# Reading an antibody interface on a Streptomyces N-acetyltransferase

The antibody Fv studied here covers a mixed surface on a Streptomyces N-acetyltransferase: the end of a helix, the C-terminal loop that follows it, and neighbouring strands and loops.

Target sequence: MTEIRDDRPHGRIEAYEDGRGVGHISYFVLDGDPSALVAVHTVVEPAHEGKGVASSLVREFYAMAVRDGLAVVPLCPYAAKWAERHPDEAPAAPPELVQAAKAQLASDPRTW

Starting Fv: VH: QITLKESGPTLVKPTQTLTLTCTVSGFSLTDYIVHWIRQPPGKALEWLGVIWGSGNKYYNAAFMSRLTITKDNSKNQVVLTMNNMDPVDTATYYCARADLISFFFEYWGQGTLVTVSS VL: DIQMTQSPSSLSASVGDRVTITCKASQDIIVRVAWYQQKPGKAPKLLIYDAKNRDTGVPDRFSGSGYGTDFTFTISSLQPEDIATYFCQQVYSLPDTFGQGTKLEIK

Predicted starting complex, target first:
């Protein structure tokens, strides 16, 4: 059974099977009005590929953002493609938030 | 069309300071990240340091005592300064643009060979 | 700093052969490795990023795999134009570090 846990201080939402990490999304918080979660990297352990781990991670990432009143900027390719396929679960981010997320990536030291 | 080009002296004497300029085109230095890397003849690449769009910097500890990276966003230039050059610093010097998310170097300058000798 | 140990340092193979090069990271880097091709007198060219993804325009014969510490780069059917030095790079944490390279020759 797959359990998904958020580690906000380290900017990771992680998937576990039998207590072992099998995948994660790396993200950062973009402060603003509204604030956003910015997904930058989605990784699934090779032995668990094709089992819906990445899809479950992105779905929970969006659900978590909704619960917290946050926008989502899906910069990683997997999350972006997932969002295109699930528009009812993945509201589009305003263009100004997308630009702010990119500017923050370019301006700050590597942290993910 | 994205380009980077290194320029500066090709011969430097021991103890002198090397200054190399990376001139970029096709992107803004406020939006992208530029690295400096060198390659001694016949040897592995050595990462020197990076400058972010903000102007924040990080240097390889092996070189940080004599290395400075600066930039001028309006001139599209990133400048490498390395003090106290030694013959072991003879290398081809490259600047490269890193991808914002994956951090790999898709765009490299052609490189400039710097020889350090008397 | 993360050390990348690459093997072999040199390799001779025939056209059509399968070629395999490995890199071992000194700590877990998940998938944060890239592979480059470098021909004499030229800047490196990116082939593979994040362990397994081909960069745009890279032929199908080039592939990568790995997770954690052990990474593999493969040329499935060696071509004459593949004569070059190949090396890995970790991008997990700064400073970025590189494997020492594998010089590939055709016999």
């Amino acid at each position: 059974m797959t359990e998904i846990r958020d580690d906000r201080p380290h900017g990771r939402i992680e998937a576990y099977e039998d207590g072992r990490g099998v995948g994660h999304i790396s993200y950062f918080v973009l402060d603003g009005d509204p604030s956003a979660l910015v997904a930058v990297h989605t990784v699934v352990e090779p032995a668990h590929e094709g089992k819906g781990v990445a899809s479950s991670l992105v779905r929970e990432f969006y659900a978590m953002a909704v619960r917290d009143g946050l926008a989502v900027v899906p910069l990683c390719p997997y999350a972006a493609k997932w969002a295109e396929r699930h528009p009812d679960e993945a509201p589009a981010a305003p263009p100004e938030l997308v630009q702010a997320a990119k500017a923050q990536l370019a301006s700050d030291p590597r942290t993910w | 069309q994205i380009t980077l080009k290194e320029s500066g002296p090709t011969l430097v004497k021991p103890t002198q300071t090397l200054t190399l300029t990376c001139t970029v085109s096709g992107f803004s230095l406020t939006d992208y990240i530029v690295h400096w890397i060198r390659q001694p003849p016949g040897k592995a690449l050595e990462w020197l340091g990076v400058i972010w769009g903000s102007g924040n910097k990080y240097y390889n500890a092996a070189f940080m005592s004599r290395l400075t990276i600066t930039k001028d966003n309006s001139k599209n230039q990133v400048v490498l300064t390395m003090n106290n050059m030694d013959p072991v610093d003879t290398a081809t010097y490259y600047c490269a643009r890193a991808d914002l998310i994956s951090f790999f170097f898709e765009y490299w300058g052609q490189g400039t060979l710097v020889t350090v000798s008397s | 700093d993360i050390q990348m140990t690459q093997s072999p340092s040199s390799l001779s193979a025939s056209v059509g052969d399968r070629v395999t090069i490995t890199c071992k990271a000194s700590q877990d880097i998940i998938v944060r490795v890239a592979w480059y091709q470098q021909k004499p007198g030229k800047a490196p060219k990116l082939l593979i990023y994040d362990a397994k993804n081909r960069d745009t325009g890279v032929p199908d014969r080039f592939s990568g795999s790995g997770y954690g510490t052990d990474f593999t780069f493969t040329i499935s059917s060696l071509q004459p134009e593949d004569i070059a030095t190949y090396f890995c790079q970790q991008v997990y944490s700064l400073p970025d570090t590189f494997g020492q390279g594998t010089k590939l020759e055709i016999k």

All structures and outcomes are computed, so statements about binding describe predicted interface quality, untested by experiment.

Antibody residues are marked heavy or light, and all others belong to the target. Numbering runs sequentially along each chain. Each mutant is made from and compared with the template, the best design so far.

## 1. Heavy Gly53→Ala

What does adding a methyl group to this CDR-H2 glycine do?

Prediction: Computed binding goes up. Alanine keeps the glycine's backbone-to-backbone hydrogen bond with Ala106 and also rests against that residue, as heavy Ile33 now does. The methyl probably fills a small gap beside the target helix. This mutant becomes the template.

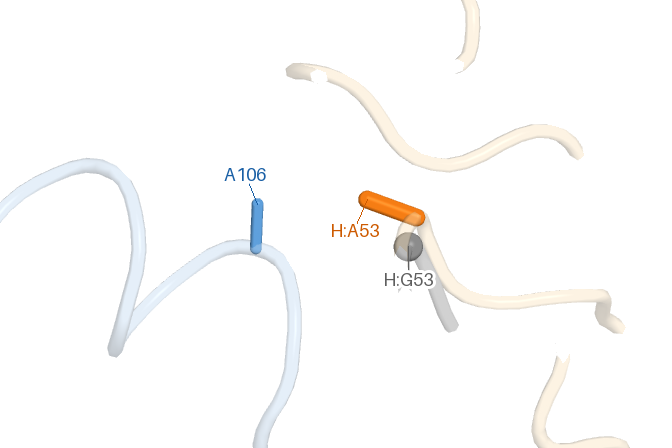
Heavy Gly53→Ala, with the old residue in gray, the new in orange and target Ala106 in blue. Here and below, any dashes link polar atoms that lie close in one sampled model; only those that persist from model to model count as bonds in the text.

## 2. Heavy Phe103→Lys

How does lysine fare in place of this CDR-H3 aromatic ring?

Prediction: The mutant is expected to be a stronger binder. Phenylalanine lies against Arg110 and Trp112, while lysine keeps only Trp112. Heavy Asn56 gains contact with Pro109 and a hydrogen bond to the Ser107 backbone. A flexible, polar side chain may suit this loop better than a rigid ring. The change is kept.

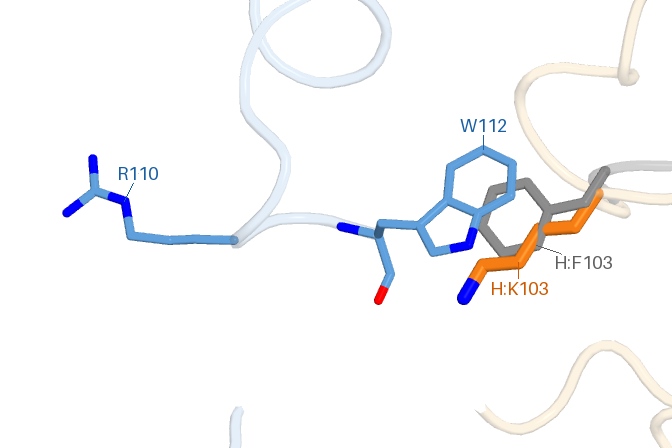
Heavy Phe103→Lys beside target Arg110 and Trp112.

## 3. Heavy Trp52→Ala

What happens when a large CDR-H2 side chain shrinks to a methyl?

Prediction: The change is predicted to improve binding. Tryptophan touches Ala106, Ser107 and Pro109, whereas alanine reaches only Ser107. Heavy Asn56 loses its new contacts, but heavy Val50 and heavy Tyr58 now meet Pro109, and heavy Leu100 meets Lys102. Removing bulk seems to let the neighbours approach. Alanine carries forward.

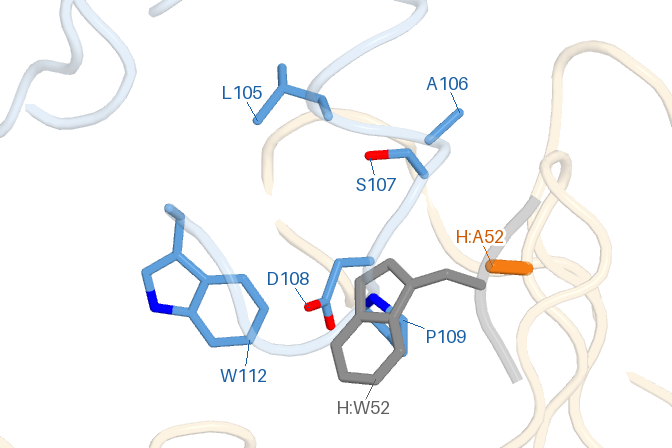
Heavy Trp52→Ala with target Leu105 through Pro109 and Trp112.

## 4. Heavy Asn56→Lys

Does a positive charge farther along CDR-H2 matter?

Prediction: This mutant is predicted to bind better. Asparagine only grazes Ser107, while lysine lies along Asp108 and forms a salt bridge with it, a likely source of the gain. Heavy Tyr58 also meets Asp108, and heavy Ile101 gains contact with Val40 and a backbone hydrogen bond to Trp112. Lysine joins the template.

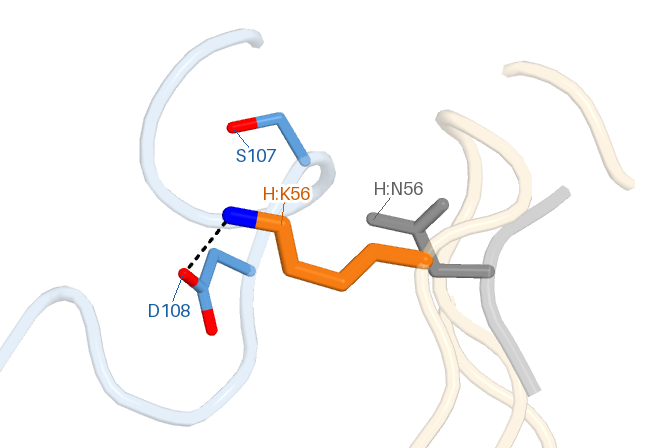
Heavy Asn56→Lys near target Ser107 and Asp108.

## 5. Heavy Leu100→Asp

What if this CDR-H3 leucine becomes acidic?

Prediction: Computed binding goes down sharply. Aspartate still touches Ala106, as leucine does, but heavy Ala53 loses both its hydrogen bond and its packing there. A carboxylate is costly to bury against a methyl group and may shift the helix end away from CDR-H2. The template keeps leucine.

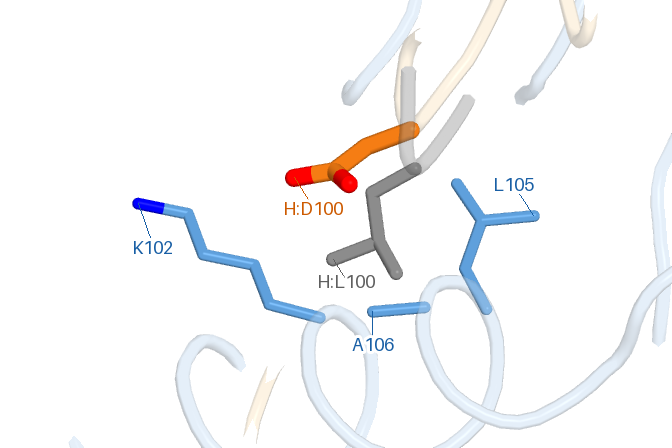
Heavy Leu100→Asp facing target Lys102, Leu105 and Ala106.

## 6. Heavy Ala52→Asp

How does aspartate compare with alanine at this CDR-H2 position?

Prediction: The mutant is expected to be a much weaker binder. Either residue contacts Ser107, but heavy Ser54 now loses its hold on Ser107, and heavy Lys56 no longer lies against Asp108. Together with the tryptophan result, this suggests a site suited to something small and uncharged. Alanine stays.

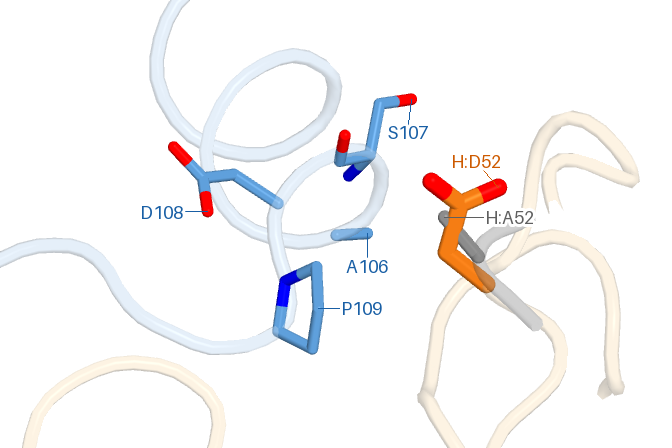
Heavy Ala52→Asp alongside target Ala106 through Pro109.

## 7. Heavy Tyr58→His

What does a smaller ring do at this CDR-H2 site?

Prediction: Computed binding is about the same. Histidine retains tyrosine's hydrogen bond to Asp108 and its contacts with Pro109 and Arg110, which may be enough. Packing against Asp108 is lost, while light Leu94 picks up Arg110. The template is unchanged.

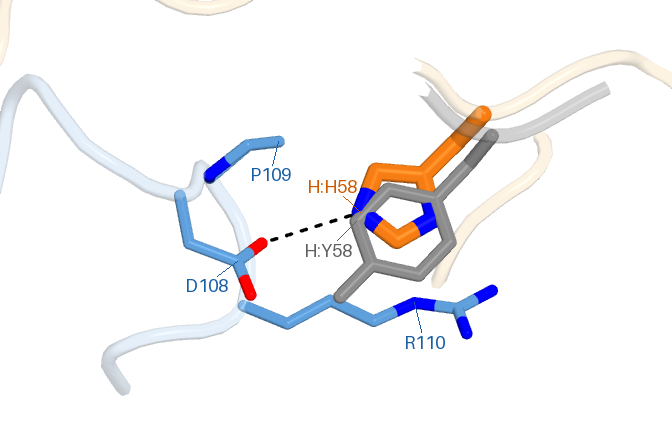
Heavy Tyr58→His with target Asp108, Pro109 and Arg110.

## 8. Heavy Ile101→Glu

What follows from putting glutamate in place of this CDR-H3 isoleucine?

Prediction: The change is predicted to impair binding severely. Isoleucine nestles against Val40 and Leu75, and its backbone hydrogen-bonds to Trp112. Glutamate touches Val40 and Cys76 and lacks that bond, and the salt bridge from heavy Lys56 to Asp108 also disappears. This hydrophobic patch probably accommodates charge poorly. Isoleucine is retained.

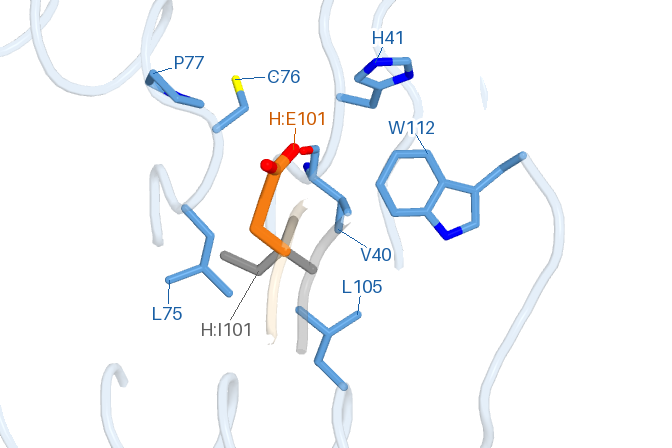
Heavy Ile101→Glu among target Val40, Leu75, Cys76 and Trp112.

## 9. Heavy Asp31→Arg

Does reversing a charge in CDR-H1 make a difference?

Prediction: The mutant is predicted to bind about as well as the template. Aspartate only brushes Ala106, and arginine only brushes Gln99 and Ala106, so the position seems too peripheral for charge to count. The change is not carried forward.

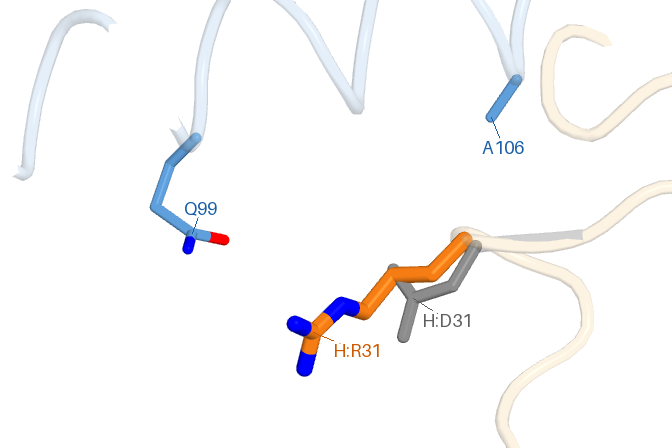
Heavy Asp31→Arg near target Gln99 and Ala106.

## 10. Heavy Ile101→Tyr

How does an aromatic ring compare with the branched isoleucine?

Prediction: This mutant is predicted to bind far worse. Tyrosine keeps Leu75 and reaches Leu105, but gives up Val40 and the backbone hydrogen bond to Trp112. Its long, flat shape probably cannot sit as isoleucine does. The template stands.

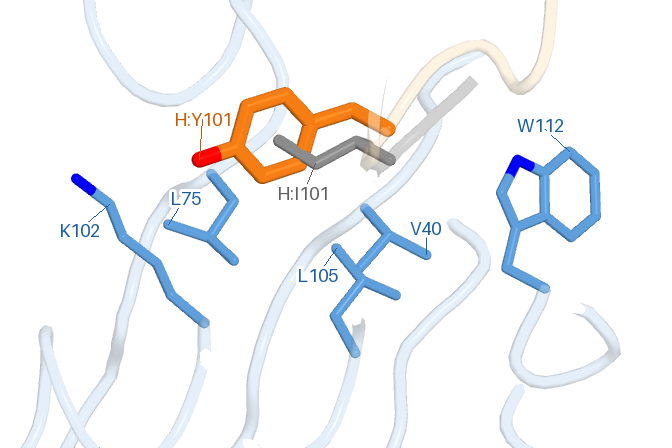
Heavy Ile101→Tyr amid target Val40, Leu75, Leu105 and Trp112.

## 11. Heavy Tyr58→Asp

What if a short acid replaces this ring altogether?

Prediction: Computed binding holds roughly level. Aspartate loses tyrosine's hydrogen bond to Asp108 and its packing there and on Pro109, but stays against Arg110 and forms a salt bridge with it. That attraction may offset both the losses and repulsion from nearby Asp108. Tyrosine remains.

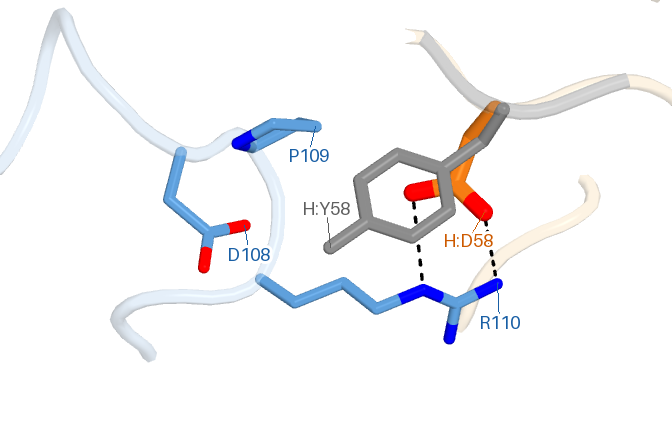
Heavy Tyr58→Asp beside target Asp108, Pro109 and Arg110.

## 12. Heavy Ile101→Thr

How does threonine, also branched but smaller and polar, perform here?

Prediction: A much weaker binder is expected. Threonine still meets Val40 and Leu75, yet the backbone hydrogen bond to Trp112 is gone. Asp108 also loses its salt bridge with heavy Lys56 and its hydrogen bond with heavy Tyr58. Isoleucine's fuller nonpolar shape may be needed to seat CDR-H3, and the template keeps it.

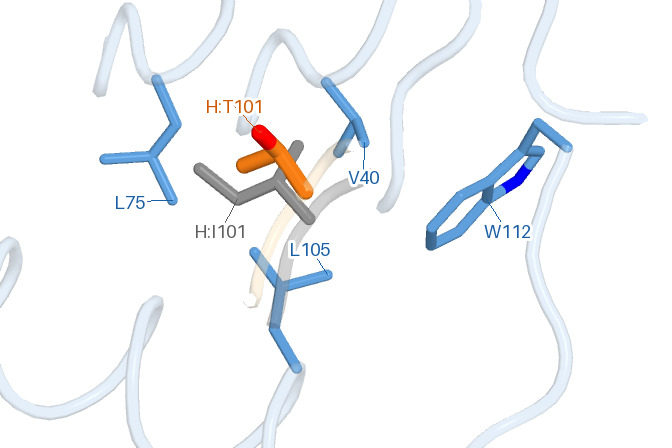
Heavy Ile101→Thr with target Val40, Leu75, Leu105 and Trp112.

## 13. Heavy Leu100→Phe

What does a larger hydrophobic residue do in this leucine's place?

Prediction: Computed binding goes down steeply. Phenylalanine trades leucine's contact with Ala106 for Lys102 and Leu105. Heavy Ala53 and heavy Ser54 lose their hydrogen bonds to Ala106 and Ser107, respectively. As with aspartate, a poor fit here appears to unsettle CDR-H2. Leucine stays.

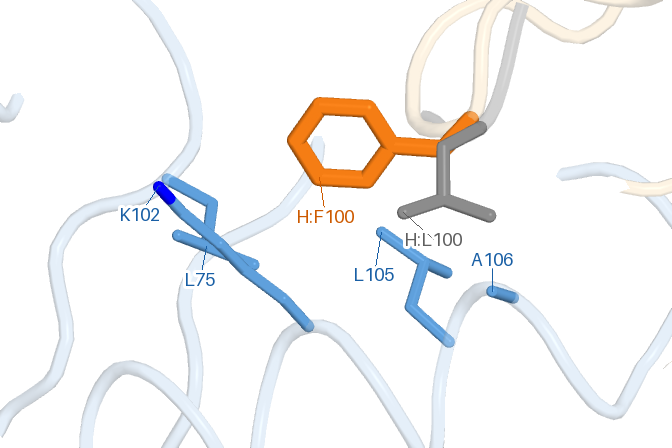
Heavy Leu100→Phe near target Leu75, Lys102, Leu105 and Ala106.

## 14. Heavy Ala53→Ile

What happens when this CDR-H2 side chain grows beyond a methyl?

Prediction: The change is predicted to impair binding greatly. Isoleucine touches Ser107 as well as Ala106, but forfeits alanine's backbone hydrogen bond, and heavy Ser54 loses its grip on Ser107. The extra bulk likely pushes the backbones apart. Alanine is kept.

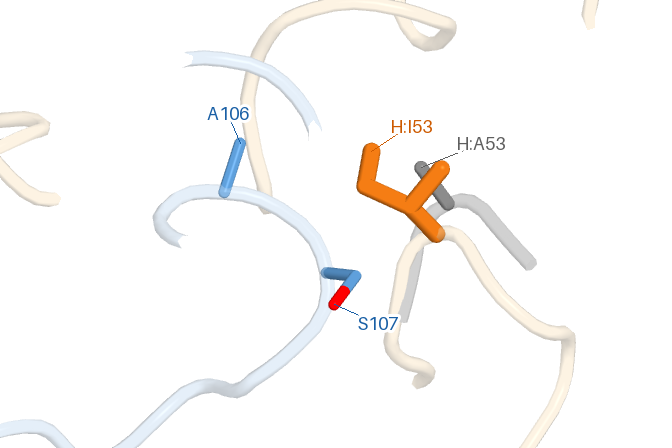
Heavy Ala53→Ile next to target Ala106 and Ser107.

## 15. Light Val31→Thr

Does swapping a methyl for a hydroxyl in CDR-L1 matter?

Prediction: The mutant is expected to be a comparable binder. Valine rests on Val43, whereas threonine only skims His41 and Val43, suggesting that this packing contributes little. The template keeps valine.

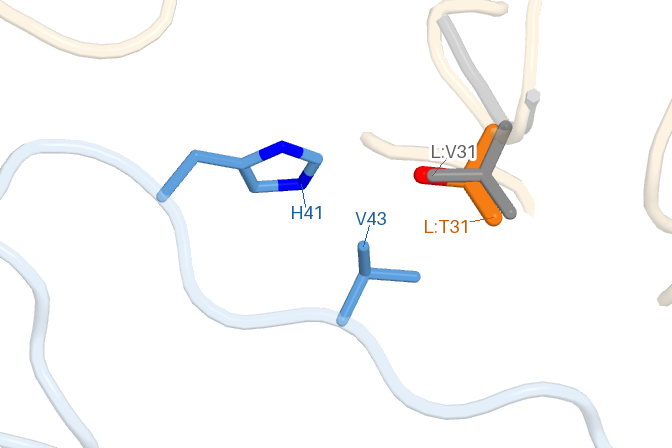
Light Val31→Thr by target His41 and Val43.

## 16. Heavy Asp31→Glu

What does lengthening this CDR-H1 acid do?

Prediction: Computed binding is essentially unchanged. Both acids make only glancing contact with Ala106, which, like the arginine result, points to a tolerant position at the rim. Aspartate remains.

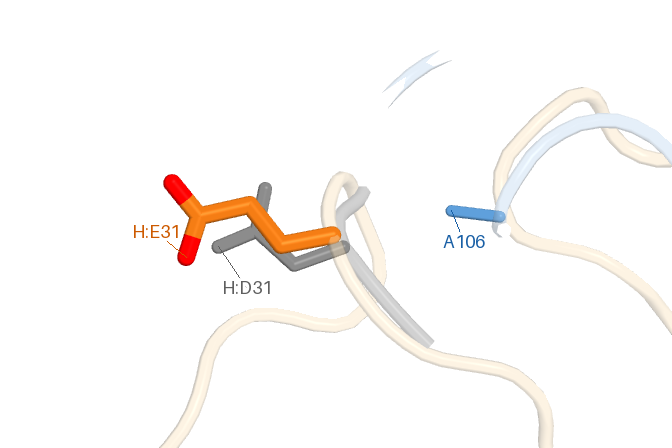
Heavy Asp31→Glu near target Ala106.

## The best design and its lessons

The best design is mutant 4, carrying heavy Trp52→Ala/Gly53→Ala/Asn56→Lys/Phe103→Lys. It is predicted to bind far better than the start, and its interface is modelled with confidence.

Final Fv: VH: QITLKESGPTLVKPTQTLTLTCTVSGFSLTDYIVHWIRQPPGKALEWLGVIAASGKKYYNAAFMSRLTITKDNSKNQVVLTMNNMDPVDTATYYCARADLISKFFEYWGQGTLVTVSS VL: DIQMTQSPSSLSASVGDRVTITCKASQDIIVRVAWYQQKPGKAPKLLIYDAKNRDTGVPDRFSGSGYGTDFTFTISSLQPEDIATYFCQQVYSLPDTFGQGTKLEIK

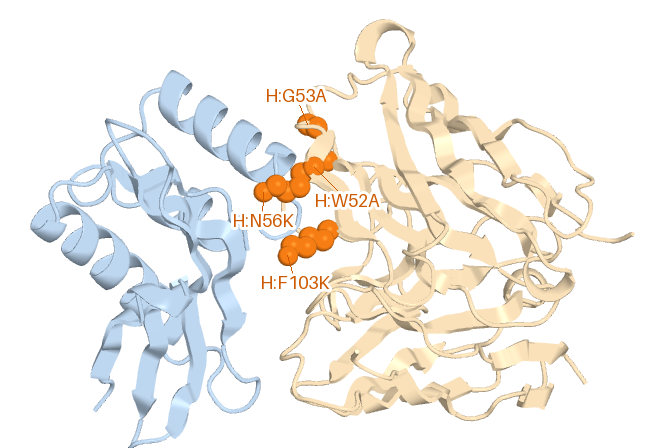
The final complex, with the target in pale blue, the antibody in pale orange and side chains that differ from the start as orange spheres.

In CDR-H3, the predictions favor medium-sized aliphatic side chains: heavy Leu100 against Ala106, and heavy Ile101 against Val40 and Leu75. Acids and aromatic rings are strongly disfavored at both, as is threonine at heavy 101. At heavy 103 they prefer lysine to phenylalanine; in the final model it lies against Trp112 and hydrogen-bonds to the backbones of Pro109 and Trp112.

In CDR-H2, they favor alanine at heavy 52 and heavy 53, close to Ala106 and Ser107, and lysine at heavy 56 to pair with Asp108. Heavy 31, heavy 58 and light 31 tolerate the changes tried.

Overall, the predictions favor a binder that fits the hydrophobic patch snugly and approaches the helix end closely enough to hydrogen-bond with its backbone, avoiding extra bulk or negative charge where that fit is tight.